# Side-chain changes in a nanobody against a bacterial DDE-type integrase/transposase/recombinase

The surface this nanobody covers is a largely nonpolar stretch of β-strands, with adjoining loops, on a bacterial DDE-type integrase/transposase/recombinase. All structures and binding effects described here are computed predictions, and none is measured.

Target sequence: QNLLNQKFNPDKPNQVWSTDFTYISIGYKKYVYLCAILDLYSRKCIAWKLSHHMDAKLACDTLELALNKRKIEETLLFHSDQGSQFKARELRKIIDDNTIMHSFSKPGYPYE

Starting nanobody: EVQLVESGGGLVQAGGSLRLSCVASGIGYNGDFMAWYRQPPGNERDWVATIIVDILLYADSVKGRFTVSRDNAKNTLYLQMNSLEPEDTATYYCWDILLNIWGQGTLVTVSS

The two are predicted to dock like this:
């Protein structure tokens, strides 16, 4: 379980964002990776990006898109799994520069 | 909670047409990241089509015959199936990619 040990039930926008990578079919045995960021208040997708690479750049670019679309006026919790793309130095810099709290799911339990 | 319900399946002769619907209910649905899959009797689910915002992708076997569309006012995703062949016989499912929610499916049977 994560350090919060609770369900994410925010009561207004821009309190908790969740991110994940998935791959999507774009043809016969052809896939791309999708990084998406959801606002857990509305479950609306704030930002998304596709790439042939599941890497930190994809995560960083997607987070920057989300930050350009939303004005964050209070502490924001950004939730991800413990994938290497979410632990990268370049992503951490964006998180620190924007005063975001990074929450991670427990290893092997991606939804906790 | 978001739920997806497919409808519009039935028995149709080869060469005919059907329009499938996938109606979403629940708070927070936006429908930007959706897919259609089908499961032929005794086989695994096969990818049919994907919609990512403005991007529409189709499996080679259905290109030119099937069209995905949506009606945002009704939270409904459509699959228009023309020039149906017996090989199109399957249970058709819609999938919300970001929420990872599947409908229960609707059966399409194409007779020769």
């Amino acid at each position: 379980q994560n350090l919060l040990n609770q369900k994410f039930n925010p009561d207004k926008p821009n309190q908790v964002w969740s991110t994940d990578f998935t791959y999507i079919s774009i043809g016969y045995k052809k896939y791309v990776y999708l990084c998406a960021i959801l606002d857990l208040y509305s479950r609306k997708c704030i930002a998304w990006k596709l790439s042939h690479h599941m890497d930190a750049k994809l995560a960083c670019d997607t987070l920057e898109l989300a930050l350009n679309k939303r004005k964050i006026e209070e502490t924001l919790l950004f939730h991800s799994d413990q994938g290497s793309q979410f632990k990268a130095r370049e992503l951490r810099k964006i998180i620190d520069d924007n005063t975001i709290m990074h929450s991670f799911s427990k290893p092997g339990y991606p939804y906790e | 909670e978001v739920q997806l319900v497919e409808s519009g399946g039935g028995l149709v002769q080869a060469g005919g047409s059907l329009r499938l619907s996938c109606v979403a209910s629940g708070i927070g649905y936006n429908g930007d990241f959706m897919a259609w899959y089908r499961q032929p009797p005794g086989n695994e689910r096969d990818w049919v089509a994907t919609i990512i915002v403005d991007i529409l992708l189709y499996a080679d076997s259905v290109k030119g015959r099937f069209t995905v569309s949506r009606d945002n006012a009704k939270n409904t995703l459509y699959l228009q199936m023309n020039s149906l062949e017996p090989e199109d016989t399957a249970t058709y499912y819609c999938w919300d990619i970001l929420l990872n929610i599947w409908g229960q499916g609707t059966l399409v049977t194409v007779s020769s």

Numbering is sequential along each chain and follows no antibody scheme. Each candidate carries mutations in the binder and is compared with the template, the best design up to that point.

## 1. G28->D

G28->D leaves predicted binding about the same. In CDR1, G28 only grazes target S42 and R43, and the aspartate finds no steady partner despite the nearby positive charge. The starting design remains the template.

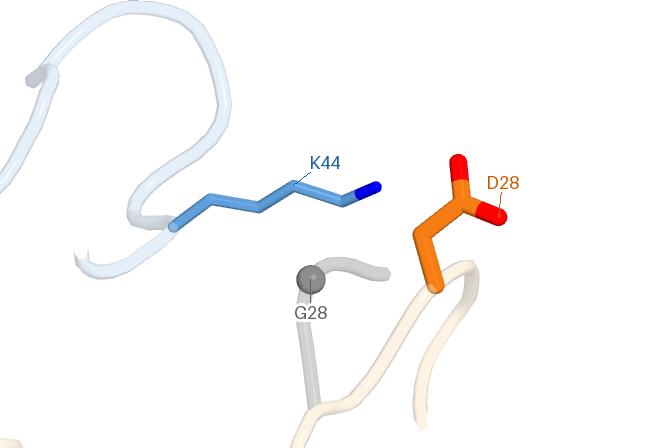
G28->D near target K44, with the old binder laid onto the new pose; in close-ups the old side chain is gray, the new one orange and target residues blue. In every panel, a dashed line is a polar contact in that particular model; a bond that most other predictions lack is treated as absent in the text.

## 2. F33->M and I97->V

With F33->M and I97->V, predicted binding is weaker. In CDR1, F33 lies against target L34, C45 and W48, and methionine loses C45. In CDR3, I97 covers target T22 and I24, and the shorter valine loses I24. Either loss could explain the decline, which a new contact between binder L98 and target L38 does not offset.

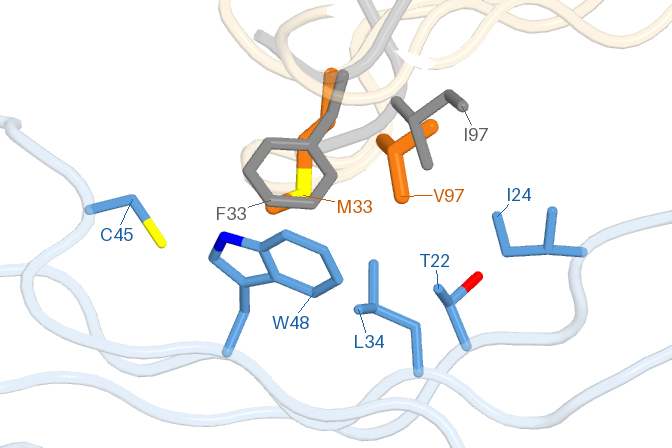
F33->M and I97->V with target T22, I24, L34, C45 and W48.

## 3. G31->L and L99->F

The candidate carrying G31->L and L99->F is predicted to bind better and becomes the template. Position 31 has no steady target contact before or after. In CDR3, L99 only brushes target R43, whereas phenylalanine rests against R43 and L4. Binder Y37 also gains a hydrogen bond to target S25. Added packing or a less flexible CDR1 could contribute, but neither mutation is isolated.

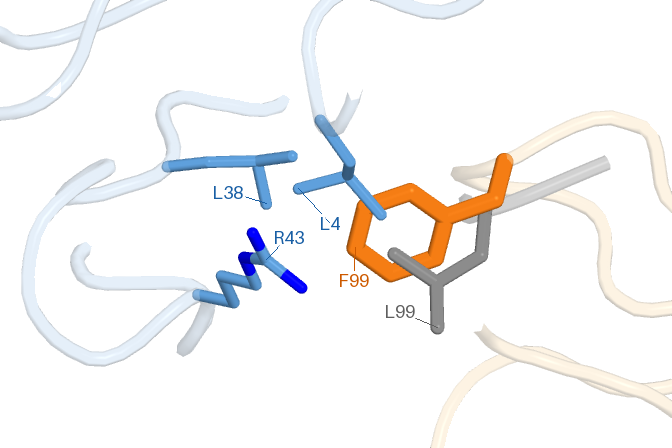
L99->F with target L4, L38 and R43.

## 4. F33->V and V53->F

Together, F33->V and V53->F underperform in silico. V33 keeps target L34 but no longer reaches C45 or W48. In CDR2, F53 adds target C45 to the W48 contact that valine makes, while binder Y37 and W47 both lose target S25. A ring at 53 apparently cannot stand in for the ring at 33.

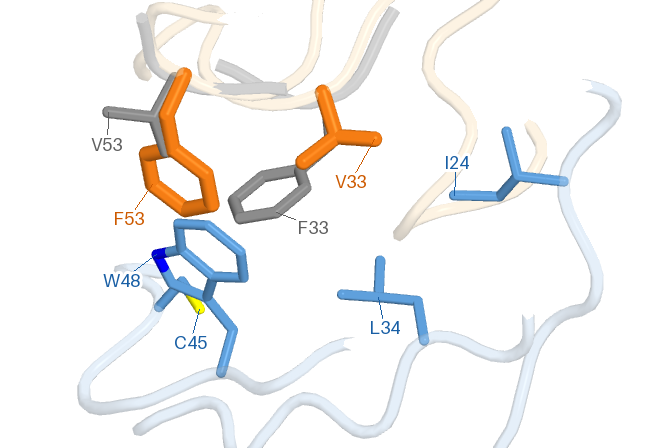
F33->V and V53->F with target I24, L34, C45 and W48.

## 5. I97->L and L98->S

The predicted effect of I97->L with L98->S is strongly negative. In the template, I97 sits on target T22 and I24, and L98 lightly touches L34, A36, L38 and C45. The candidate cannot be placed reliably, so its contacts are unknown. Altered branching at 97 or a hydroxyl facing this nonpolar patch could be responsible.

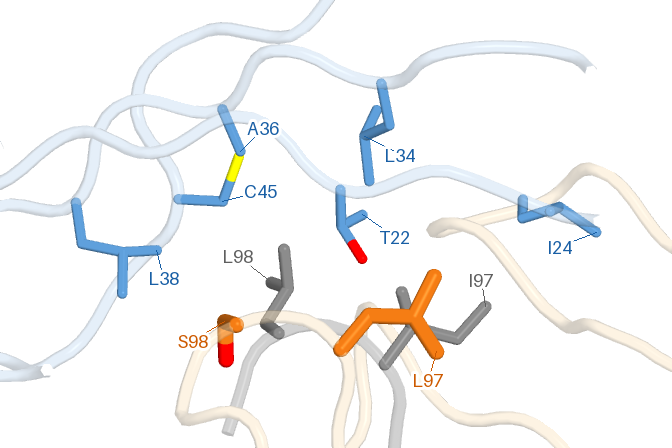
I97->L and L98->S with target T22, I24, L34, A36, L38 and C45.

## 6. I52->M and I97->N

Combining I52->M with I97->N gives weaker predicted binding. In CDR2, I52 nestles among target I24, W48 and L50, and methionine gives up W48. The polar N97 only skims target T22, Y23 and I24. Both mutations loosen hydrophobic packing, and their shares cannot be separated.

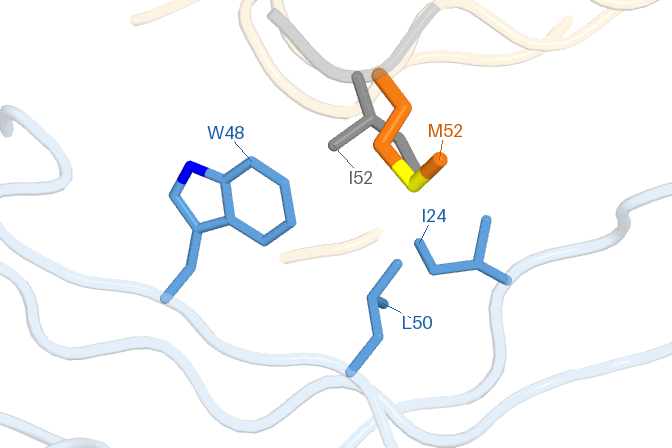
I52->M with target I24, W48 and L50.

## 7. I52->Y

With I52->Y alone, the nanobody is predicted to bind far worse, and its position on the target becomes uncertain. The space that isoleucine fills between target I24, W48 and L50 probably accommodates neither a large ring nor its hydroxyl well.

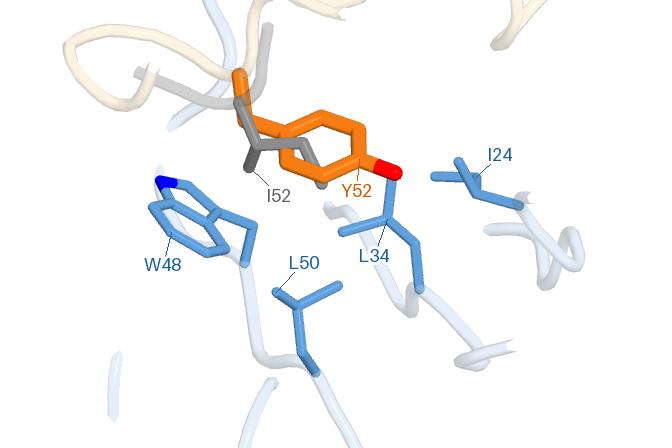
I52->Y with target I24, L34, W48 and L50.

## 8. G28->E

G28->E has no appreciable predicted effect, and the template is unchanged. Glycine's faint contact with target S42 disappears, and glutamate, although longer than aspartate, also finds no lasting partner. Position 28 appears peripheral.

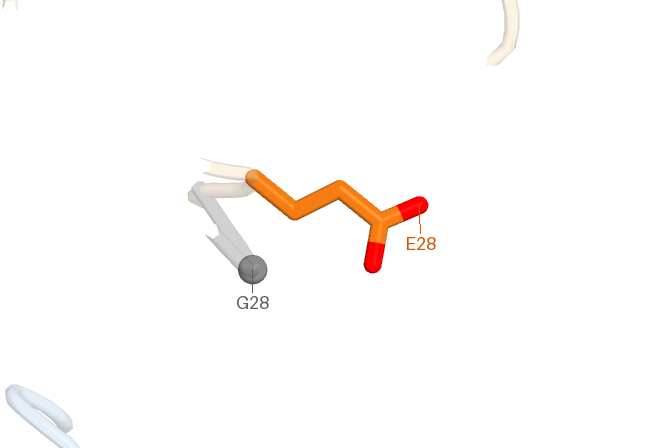
G28->E, with no target residue close enough to be drawn.

## 9. G28->D and I52->R

Predicted binding is much weaker with G28->D and I52->R, and no dependable model of the complex emerges. G28->D alone is neutral in the starting design, so arginine is the likelier cause. It puts a long, charged side chain where isoleucine meets the nonpolar target residues I24, W48 and L50.

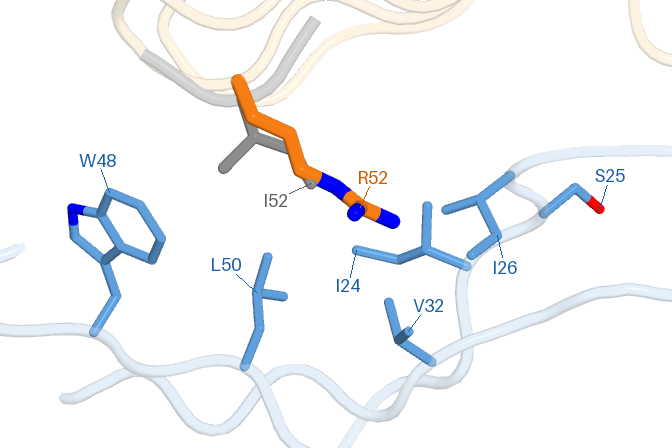
I52->R laid onto the earlier design's pose, with target I24, S25, I26, V32, W48 and L50.

## 10. F33->S

The F33->S candidate underperforms by a wide margin in silico. Its binding geometry is unresolved, but a small polar serine could hardly replace the ring's coverage of target L34, C45 and W48. This single mutation supports the need for nonpolar bulk suggested by M33 and V33.

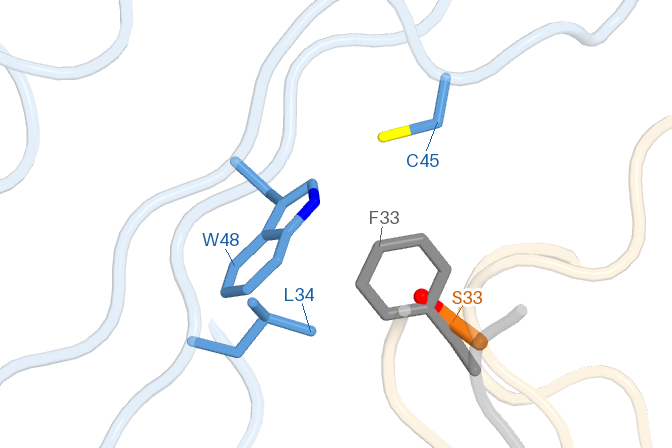
F33->S with target L34, C45 and W48.

## 11. I52->F

For I52->F, the predicted effect is negative. Phenylalanine keeps target I24 and L50 but loses W48, and the hydrogen bond from binder Y37 to target S25 disappears. The penalty is milder than with tyrosine, suggesting that ring shape and the hydroxyl each carry a cost.

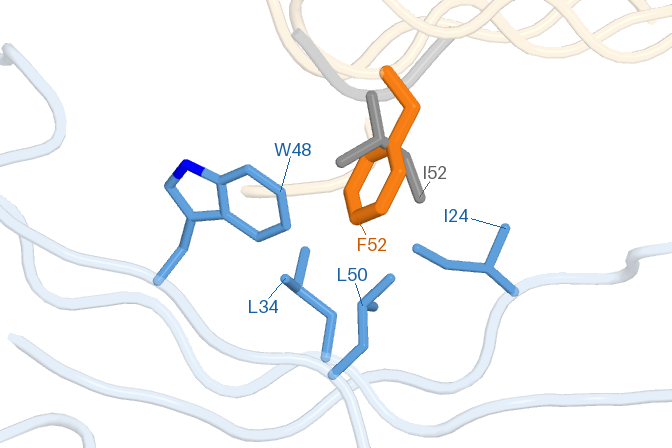
I52->F with target I24, L34, W48 and L50.

## 12. I27->K and I52->V

I27->K with I52->V performs about as well as the template in silico and does not replace it. In CDR1, lysine drops the contact of I27 with target R43. V52 retains target W48 while losing I24 and L50. Valine's branched, nonpolar shape and its hold on W48 may explain the tolerance.

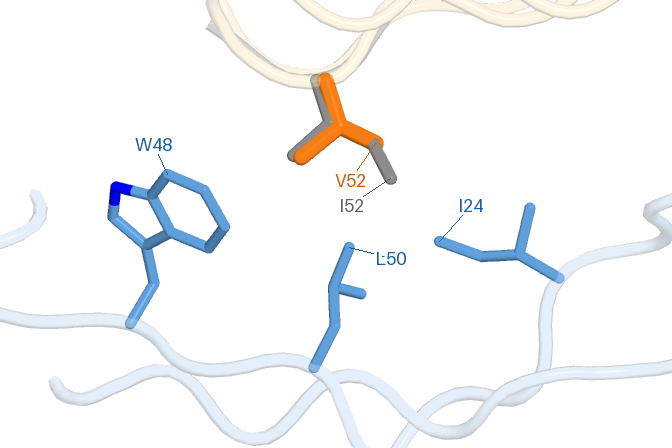
I52->V with target I24, W48 and L50.

## 13. I27->T and I52->T

The pair I27->T and I52->T is predicted to bind much worse. T27 loses target R43, and T52 keeps only a glancing contact with target I24. Binder D54 now meets target W48, and binder Y37 loses its hydrogen bond. Since candidate 12 tolerates losing R43, the likelier problem is the hydroxyl at 52, where the similarly sized valine is accepted.

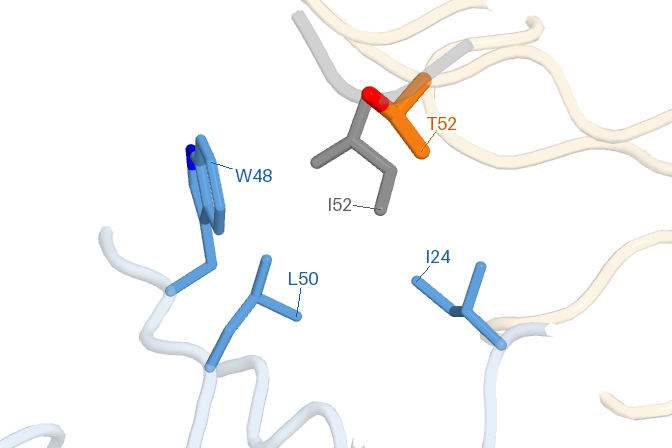
I52->T with target I24, W48 and L50.

## 14. W95->I and F99->W

Predicted binding is essentially unchanged by W95->I and F99->W, so neither is kept. In CDR3, I95 loses tryptophan's contact with target T22, while W99 trades target L4 for L38 and L40 and retains R43. Binder Y37, W47 and L57 lose target S25, G27 and I26, respectively. Gains and losses may cancel.

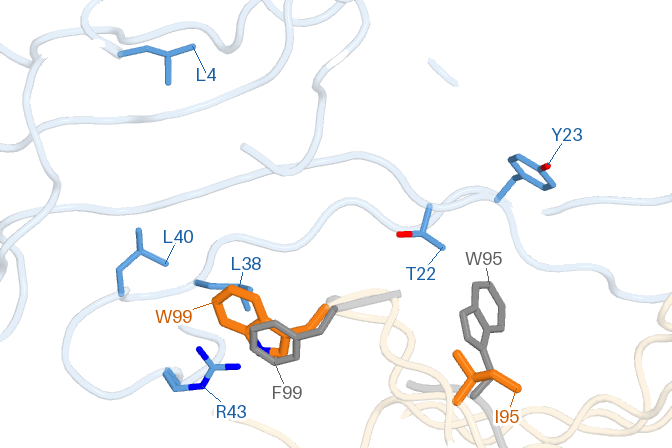
W95->I and F99->W with target L4, T22, Y23, L38, L40 and R43.

## 15. L57->F

L57->F outperforms the template in silico and is carried forward. Both side chains at this CDR2 position lie against target I26, and the broader ring plausibly covers it more fully. The improvement comes despite losing the hydrogen bond between binder Y37 and target S25, which therefore seems dispensable.

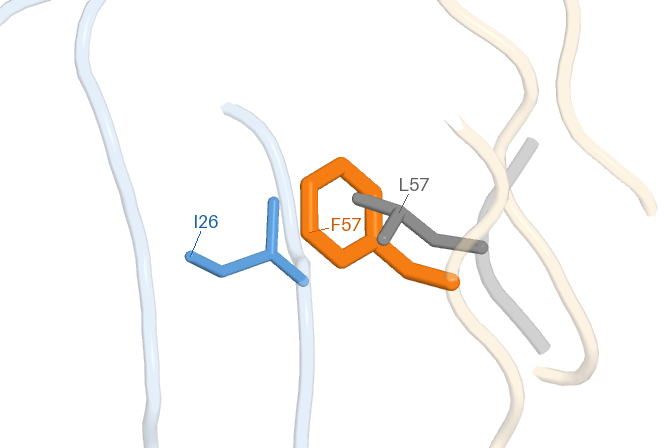
L57->F with target I26.

## 16. N30->D and L31->V

With N30->D and L31->V, predicted binding is stronger, and both enter the template. N30 has no steady target contact, whereas D30 just reaches target K44, a possible weak charge attraction. Position 31 still has no stable partner, and binder W95 gains target I24. These modest changes do not clearly explain the gain or assign it to either mutation.

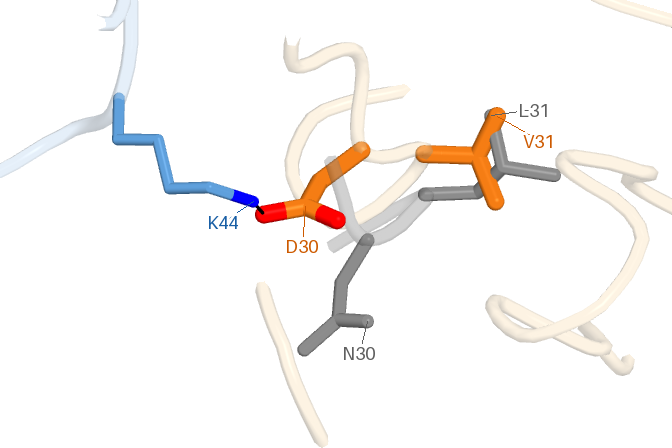
N30->D and L31->V near target K44.

## 17. I97->Q

The predicted effect of I97->Q is large and negative. Glutamine keeps target I24 and forms a hydrogen bond to the backbone of S25, but leaves T22. Binder W95 also loses target T22 and I24. The new bond apparently cannot repay the disrupted packing.

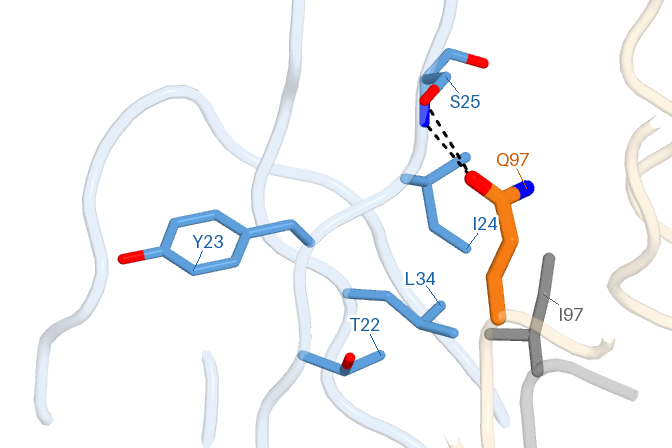
I97->Q with target T22, Y23, I24, S25 and L34.

## 18. F99->A

F99->A makes little difference to predicted binding and is not adopted. In this template, F99 lies against target L38 and R43. A99 instead contacts target L4 and forms a backbone hydrogen bond to N2, while binder I52 loses target L50. The ring is thus replaceable here, which cautions against crediting it for the gain in candidate 3.

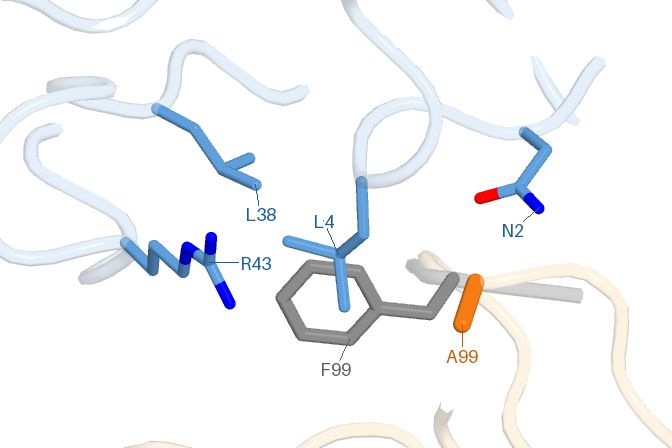
F99->A with target N2, L4, L38 and R43.

## The final design and the target's preferences

Candidate 16 is the best overall, differing from the start by N30->D, G31->V, L57->F and L99->F. It is predicted to bind far better than the starting nanobody, and its modelled interface is moderately confident.

Final nanobody: EVQLVESGGGLVQAGGSLRLSCVASGIGYDVDFMAWYRQPPGNERDWVATIIVDILFYADSVKGRFTVSRDNAKNTLYLQMNSLEPEDTATYYCWDILFNIWGQGTLVTVSS

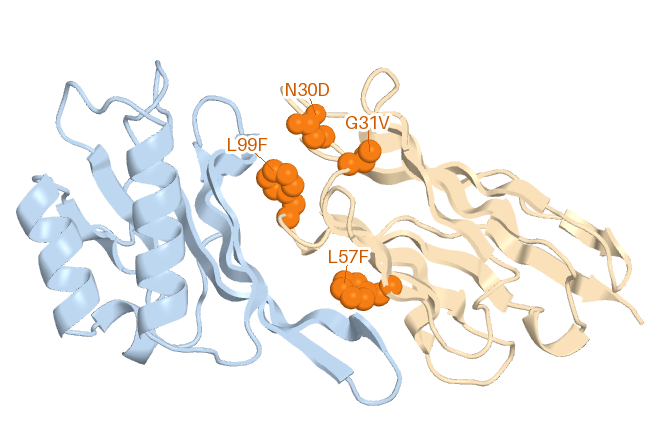
The final complex, with the target pale blue, the binder pale orange and side chains that differ from the start as orange spheres.

The predictions favor close nonpolar packing at binder positions 33, 52 and 97. Position 33 prefers phenylalanine over target L34, C45 and W48. Position 52 suits a compact, branched hydrophobe, isoleucine or possibly valine, beside target I24, W48 and L50. Position 97 prefers isoleucine on target T22 and I24, alongside binder W95.

Around this core, phenylalanine is favored over leucine at binder position 57, facing target I26. Binder W47 covers target S25, I26 and G27, binder T50 hydrogen-bonds to the backbone of target S25, and binder V53 contacts target W48. D30 and V31 are supported only as a pair, and binder positions 28 and 99 are permissive.

The predictions argue against shrinking position 33, putting a ring at 52, or introducing polar or charged side chains at 33, 52 or 97, even when the change adds a hydrogen bond.